An antibody Fv against a DUF2622 domain-containing protein

The site on this DUF2622 domain-containing protein sets hydrophobic side chains beside acidic ones and the polar backbone of a strand. A binder that covers such a surface displaces water from all of them, which is favorable for the hydrocarbon but costly for any polar group left without a partner. All structures and binding outcomes described here come from computation, and none has been measured.

The target sequence is: MAQFVTRVELLNASSDDYEKLHGEMKKRFFERNISGDDGKTYTLPTATYSIDSSLPIEEVRNSAVSAAAETGKVAWVITSGSTLSWSLPIEQ

The starting Fv sequence is: VH: QVQLVQSGGGLVQPGGSLRVSCAASGFTFSEYAMDWVRQAPGKGFEWVGRSYDEASGGTTEYAASVRGRFTISRHTSEDLLYLELNTVKTEDTAVYFCARELFVRVGLLFISLGFDIWGQGTMVTVSS VL: DIQMTQSPSSVSASVGDRVIITCRASQGGGSNTAWYQQKPGRAPRLLIYDSSNLKSGVPSRFSGRGSGTEFTLTINSLQPEDFATYYCQQDFGSSVTFGGGTKVEIK

The predicted pose of the binder on its target:
Amino acid sequence: MAQFVTRVELLNASSDDYEKLHGEMKKRFFERNISGDDGKTYTLPTATYSIDSSLPIEEVRNSAVSAAAETGKVAWVITSGSTLSWSLPIEQ
Amino acid sequence: QVQLVQSGGGLVQPGGSLRVSCAASGFTFSEYAMDWVRQAPGKGFEWVGRSYDEASGGTTEYAASVRGRFTISRHTSEDLLYLELNTVKTEDTAVYFCARELFVRVGLLFISLGFDIWGQGTMVTVSS
Amino acid sequence: DIQMTQSPSSVSASVGDRVIITCRASQGGGSNTAWYQQKPGRAPRLLIYDSSNLKSGVPSRFSGRGSGTEFTLTINSLQPEDFATYYCQQDFGSSVTFGGGTKVEIK
């Protein structure tokens, strides 16, 4: 069980394409926020997502690749399951 | 590498008891929810129950058809999953599989994605 | 109880054919669908999880789609090794339910 962070960049994409991406990521249980060790929830940067899962990291990445494919745009995807440090706003 | 190897099973009379075992290797056993699923001869699958991962509290859950009669437990230092079948009925005759869960946690929700690793199956026959 | 109705119950097809298997839940609220392949005397193999994610190592001729109460597994260009029984599965909280199976036979 691990917390993963995934960043997706859509190439030559509009804001509508990113809205499609957010919806497809949500269907796959990615969230646009992240929980810290302090028990608080923080807002992640644009097209950056978290997921808590028992999936292998390659499967997490592949799930995000599948979500991006639904936009019809070329996408760059990176997934990490490592310790993070951040400066992010607390989610309302 | 990652595998589940089952043992136990066999013939039991109605009302009797037996234990099926599942040995895990190649992964961190305590980090995964584990399930028992059965398949009656010539039939499809019926879920039996789940042993939740340690981070989810290590609790167990049972299908209504077996609740109160079956017990799922772990020997965590040995990476063993057990299914104890008690007060068995002829309709409990099936091949019993242990399976490893893929899952996501969203807030407090445990969301199953499916079973990615299965044991080879153990036949249990309940016959008078 | 929640039921998963799988259709067809069997299909006979030729190598190269497209095979579509449908699974319908008796109610909404399921979180995802998994699809399994089982050959006689063997444990099932996970093909698709979360309705549309192809499990690593599964050939790309398999695909899944669907949402809500209706889901499909598609085999594009059926191969001889695809002779098997296929099952769908959903988790409805404290209840895990499988479809009745679809036996795919190669002509």

Numbering runs sequentially along each chain and follows no antibody scheme. Binder residues are labelled heavy or light, and each design is built on and compared with the baseline, the best design so far.

The first design combines heavy A55R and heavy F103L, and predicted binding rises sharply. In CDR-H2, heavy A55 has no stable contact, whereas the longer arginine hydrogen-bonds to the backbone of target M1. In CDR-H3, heavy L103 gives up the phenylalanine's packing against target M1 and S54 but keeps the backbone hydrogen bonds to target S53 and S54. Elsewhere, heavy R105 gains a salt bridge to target D52, heavy F110 meets target M1, and light N53 bonds to target R28. The gain may reflect a better overall fit and cannot be assigned to either substitution alone. Both enter the baseline.

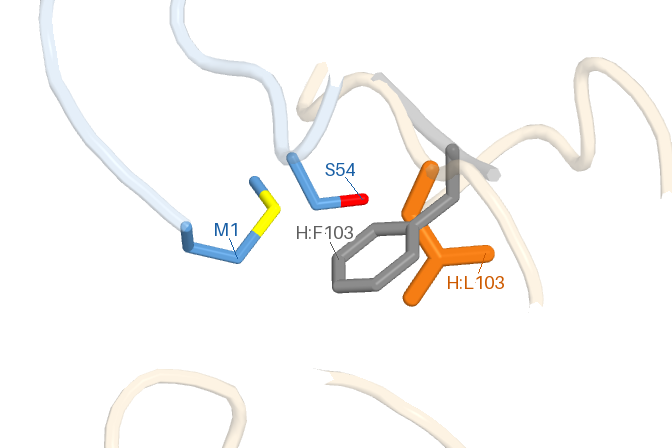
Heavy F103L is shown with the old side chain in gray, the new one in orange, and target M1 and S54 in blue. Dashes in these pictures mark polar contacts in a single prediction; only those that persist from model to model count as bonds in the text.

With heavy V104E and light K55P, modelled engagement of the target wanes greatly. Heavy V104 ordinarily nestles against target F29, I51 and S53, while light K55 forms a salt bridge with target E59. The variant cannot be placed reliably, so its contacts are unknown. Burying a carboxylate among hydrophobic groups and removing a charge pair are both plausible costs. The baseline stands.

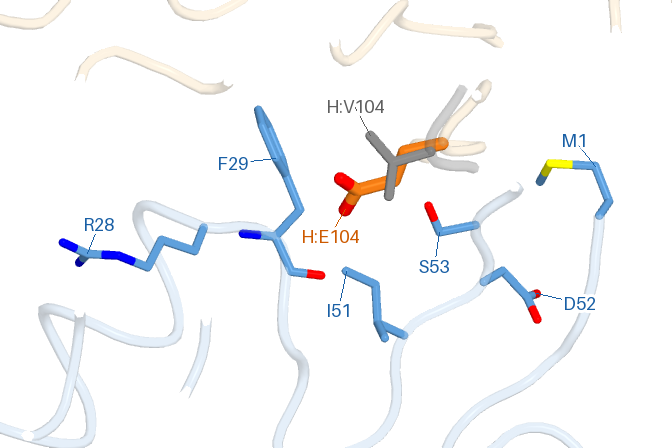
Heavy V104E is overlaid on the baseline pose near target F29, I51 and S53.

Carrying heavy L102E and light Y49W, the binder is predicted to underperform the baseline by a wide margin. Both original residues lie against target L55, and the framework tyrosine also hydrogen-bonds to target E59. No dependable binding geometry emerges, but glutamate is presumably a poor neighbor for leucine, and the bulkier tryptophan lacks tyrosine's hydroxyl. Neither is kept.

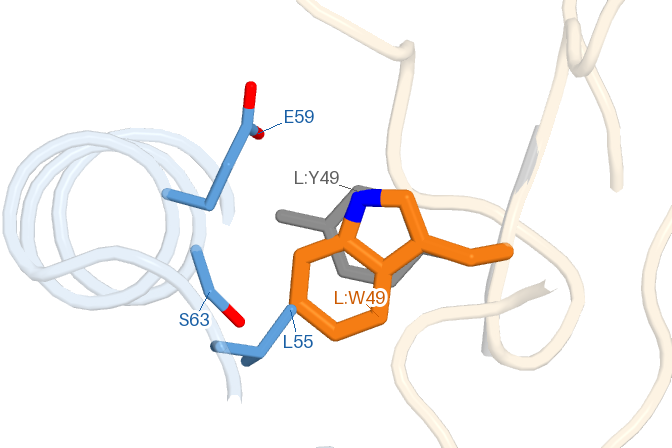
Light Y49W is overlaid on the baseline pose beside target L55, E59 and S63.

For the design with heavy E101D and light K55R, computed affinity increases. Both substitutions preserve charge while altering reach. Heavy E101 only grazes target S54, whereas heavy D101 hydrogen-bonds to it through its own backbone, suggesting a small adjustment of the loop. Light R55 retains the packing and salt bridge with target E59. Heavy R55 and L103 now pack against target M1, and light S31 bonds to the backbone of target K27, although light-chain bonds to target R28 and the backbone of target E59 disappear. The pair is carried forward, its separate contributions unresolved.

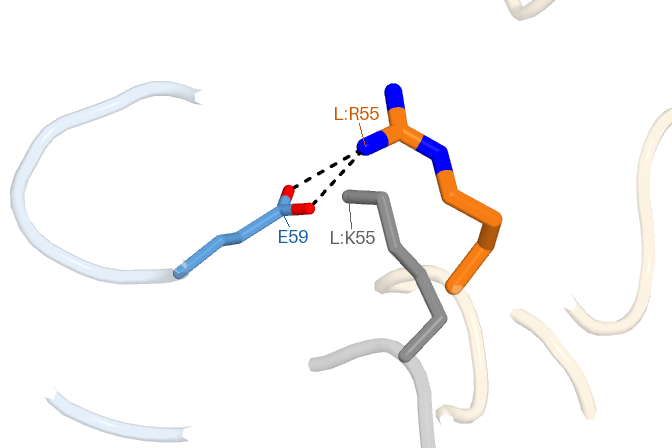
Light K55R is shown with target E59.

Heavy R55A and heavy R105Y render the binder far less potent in predicted binding. Alanine relinquishes target M1. Tyrosine keeps the backbone pairing with target D52 but loses the arginine's packing and salt bridge there, and heavy V104 and I111 slip from target S53 and F29, respectively. Backbone pairing apparently cannot make up for the missing arginines, and the baseline keeps both.

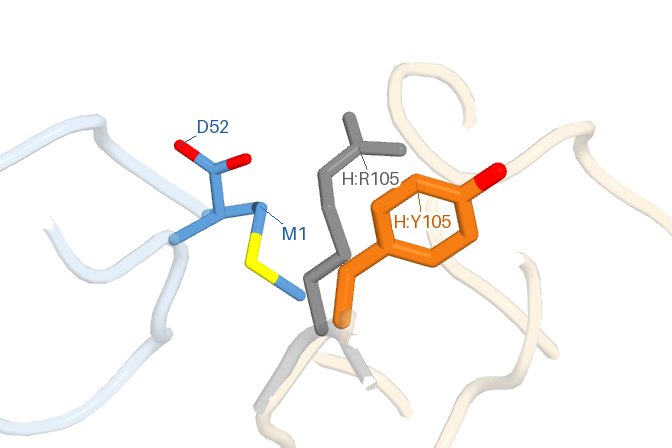
Heavy R105Y is shown with target M1 and D52.

With heavy V104S and heavy I111G, the binder is expected to hold the target much less tightly. Valine and isoleucine both contact target F29 in the baseline, and the valine also reaches target I51 and S53. The variant has no trustworthy pose, but a small polar serine and a glycine would probably leave this hydrophobic patch poorly covered. The design is discarded.

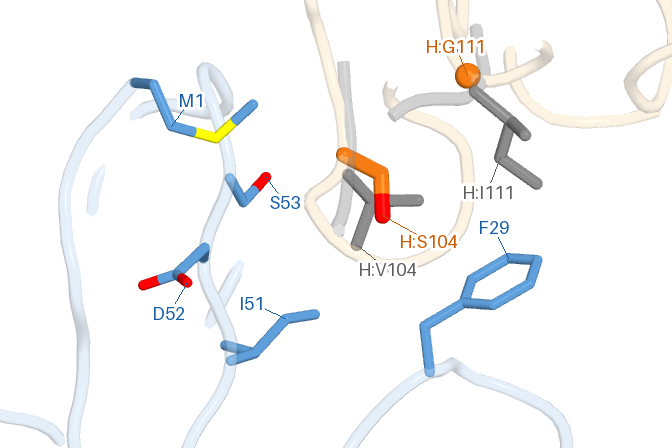
Heavy V104S and I111G are shown near target F29, I51 and S53.

When heavy Y32E is made alone, predicted binding goes down. The CDR-H1 tyrosine rests against target S54, which glutamate scarcely reaches. Heavy V104 also loses contact with target S53, and light N32 with target F29. The ring therefore seems to help seat the wider interface, and tyrosine stays.

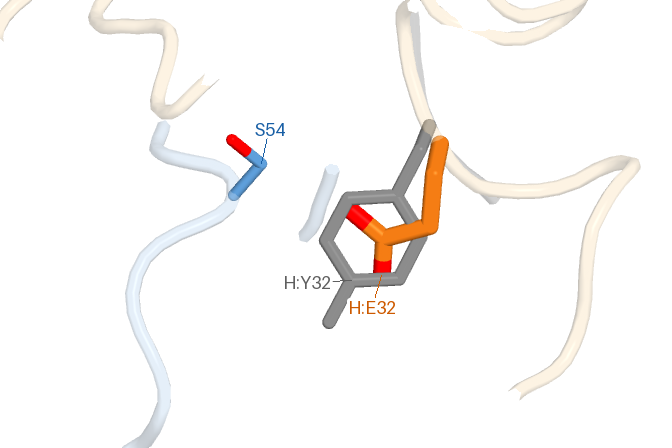
Heavy Y32E is shown with target S54.

Under heavy L103F and heavy L113R, computed engagement falls steeply. In the baseline, heavy L103 touches target M1, and heavy L113 spans target F29 and L55. No reliable complex is obtained for the variant. Because the starting design forms an interface with heavy F103, a new charge against the hydrophobic patch is the likelier disruption, though the reversion may contribute. Both leucines remain.

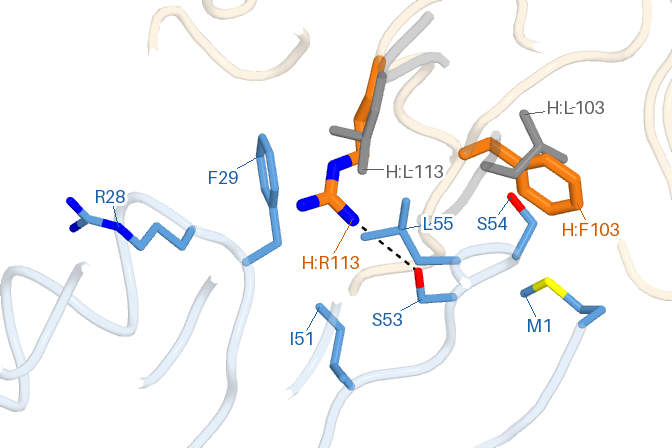
Heavy L103F and L113R are shown near target M1, F29, S54 and L55.

With heavy E31N in place, the binder roughly matches the baseline in predicted binding. Either residue pairs its backbone with that of target M1, which probably explains why the side-chain charge matters little. The substitution is not adopted.

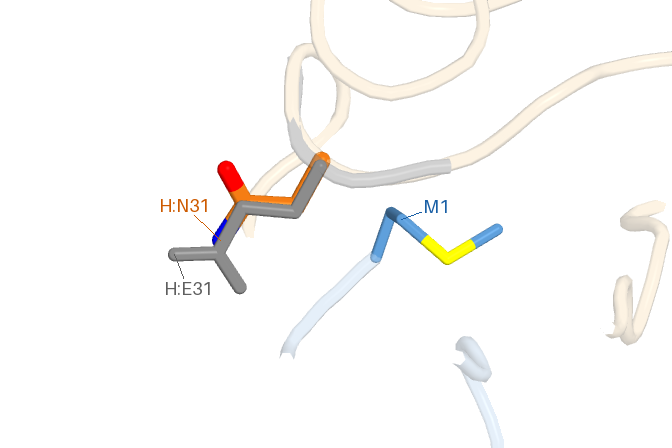
Heavy E31N is shown with target M1.

The light T33L variant's modelled affinity increases. Neither threonine nor leucine at this CDR-L1 position makes a persistent target contact, and light S31 loses its bond to the backbone of target K27, so the contacts do not explain the gain. Better packing beneath the loop is one possibility. Light L33 joins the baseline.

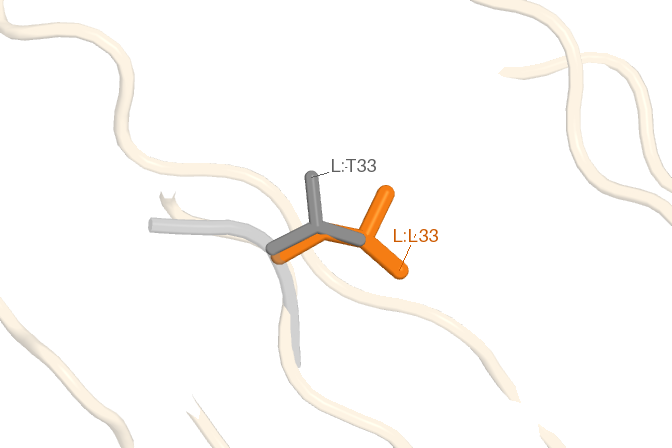
Light T33L is shown, with no target residue near enough to draw.

Heavy S56L and heavy D101N make the binder much less potent in computed binding. Leucine packs against target M1, which serine only brushes, but heavy R55 loses its own packing there. Asparagine preserves the backbone bond to target S54, and light N53 gains contact with target S63. The leucine may displace the arginine, or the aspartate's charge may support the loop, but the contacts do not settle the cause. Neither substitution is retained.

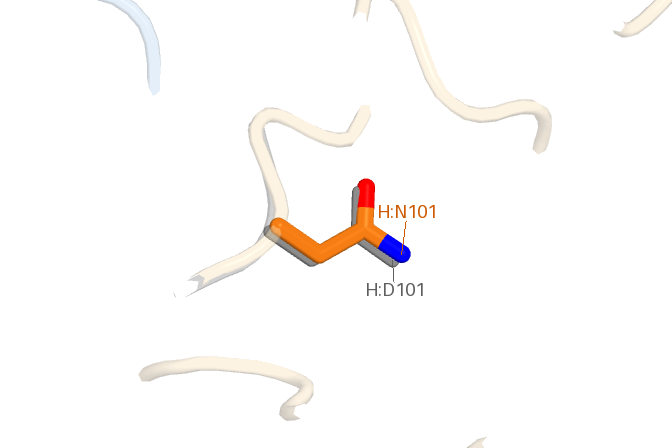
Heavy D101N is shown, with no target residue near enough to draw.

Given heavy E31D and heavy L103I, the binder is predicted to bind about as tightly as before. Aspartate keeps the backbone pairing with target M1, and isoleucine reproduces leucine's packing against target M1 and its backbone bonds to target S53 and S54. These conservative exchanges seem tolerated, and the baseline is unchanged.

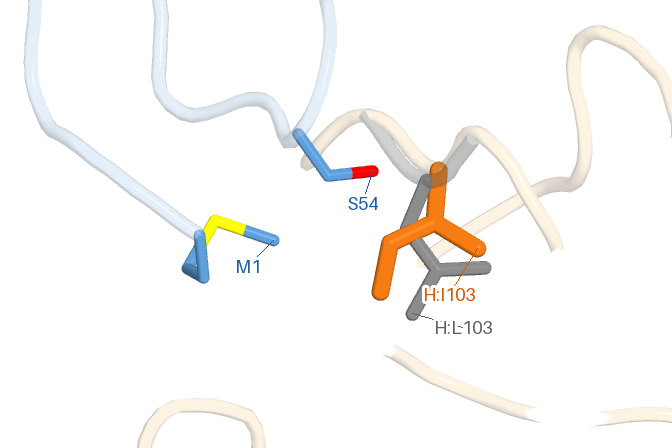
Heavy L103I is shown with target M1 and S54.

On combining heavy D53G with heavy L103P, predicted binding drops sharply. Glycine loses the aspartate's marginal contact with target M1. Proline packs against target M1 and S54 but forfeits part of the backbone hydrogen bonding to target S54, consistent with its missing amide hydrogen. Heavy E31 and R55 also lose contacts with target M1. New contacts from heavy Y32 and V106 apparently do not compensate, and either substitution could distort its loop. Both are dropped.

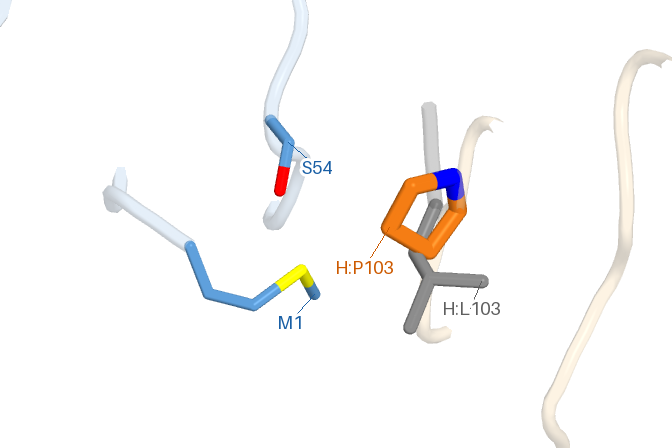
Heavy L103P is shown with target M1 and S54.

For heavy Y32F with light R55P, modelled engagement weakens. Phenylalanine maintains the ring's contact with target S54, whereas proline abandons the packing and salt bridge with target E59. The lost charge pair is the more probable cause, in keeping with the earlier design bearing proline here, although neither isolates it. The baseline holds.

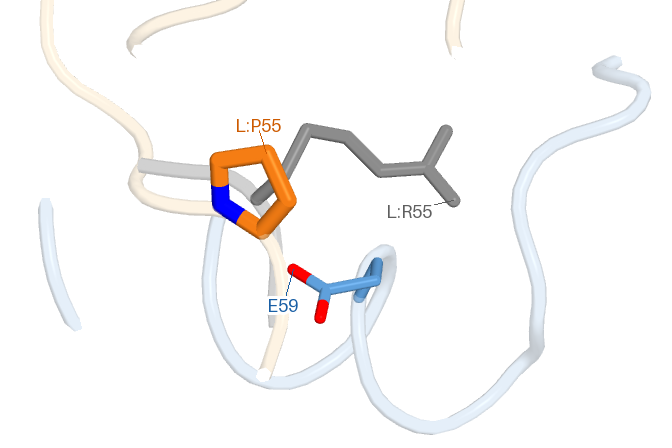
Light R55P is shown with target E59.

With heavy G58Y and heavy R105Y, the binder is expected to underperform the baseline. Heavy position 58 has no lasting target contact before or after. Heavy Y105 again keeps the backbone bond to target D52 while losing the packing and salt bridge, and heavy R55 ceases to pack against target M1. Despite new contacts with target K27, E31 and S63, the result again suggests that the charge pair matters, and the design is set aside.

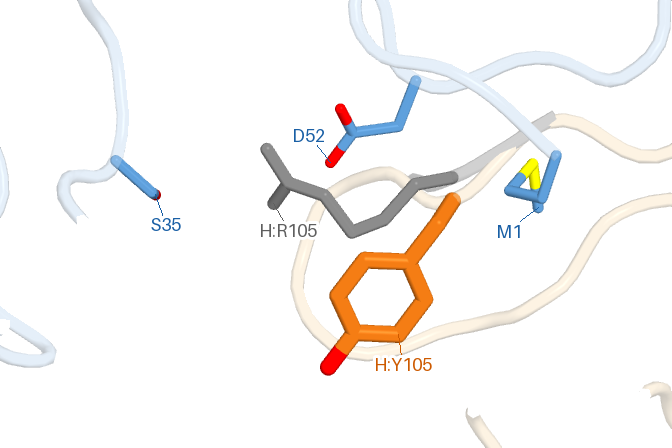
Heavy R105Y is shown with target M1, S35 and D52.

The best design overall carries heavy A55R, E101D and F103L with light T33L and K55R. Its predicted binding is far better than that of the starting Fv, and its interface is modelled with confidence.

Its sequence is: VH: QVQLVQSGGGLVQPGGSLRVSCAASGFTFSEYAMDWVRQAPGKGFEWVGRSYDERSGGTTEYAASVRGRFTISRHTSEDLLYLELNTVKTEDTAVYFCARDLLVRVGLLFISLGFDIWGQGTMVTVSS VL: DIQMTQSPSSVSASVGDRVIITCRASQGGGSNLAWYQQKPGRAPRLLIYDSSNLRSGVPSRFSGRGSGTEFTLTINSLQPEDFATYYCQQDFGSSVTFGGGTKVEIK

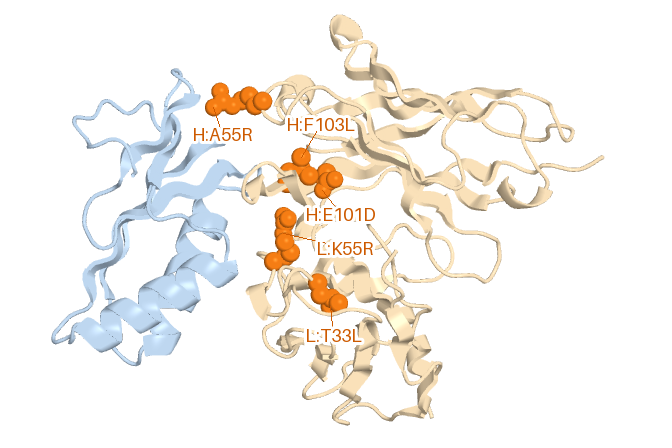
The final complex is shown with the target in pale blue, the binder in pale orange, and side chains that differ from the start as orange spheres.

For this target, the predictions favor a CDR-H3 that covers target F29, I51 and L55 with aliphatic side chains, here heavy L102, V104, V106, I111 and L113, while the backbone of heavy 101, 103 and 105 bonds along target D52 to S54. Leucine or isoleucine suits heavy 103. Around this core they favor positive partners for the acids, heavy R105 for target D52 and light R55 for target E59, together with heavy R55 against target M1, an aromatic ring at heavy 32 against target S54, and light Y49 between target L55 and E59. Leucine is preferred at light 33 despite making no steady contact, and heavy 31 tolerates the polar alternatives tried. Although most of the evidence comes from paired substitutions, the predictions argue against charged or very small residues over the hydrophobic patch, proline where the backbone must donate a hydrogen bond, and removal of either salt bridge.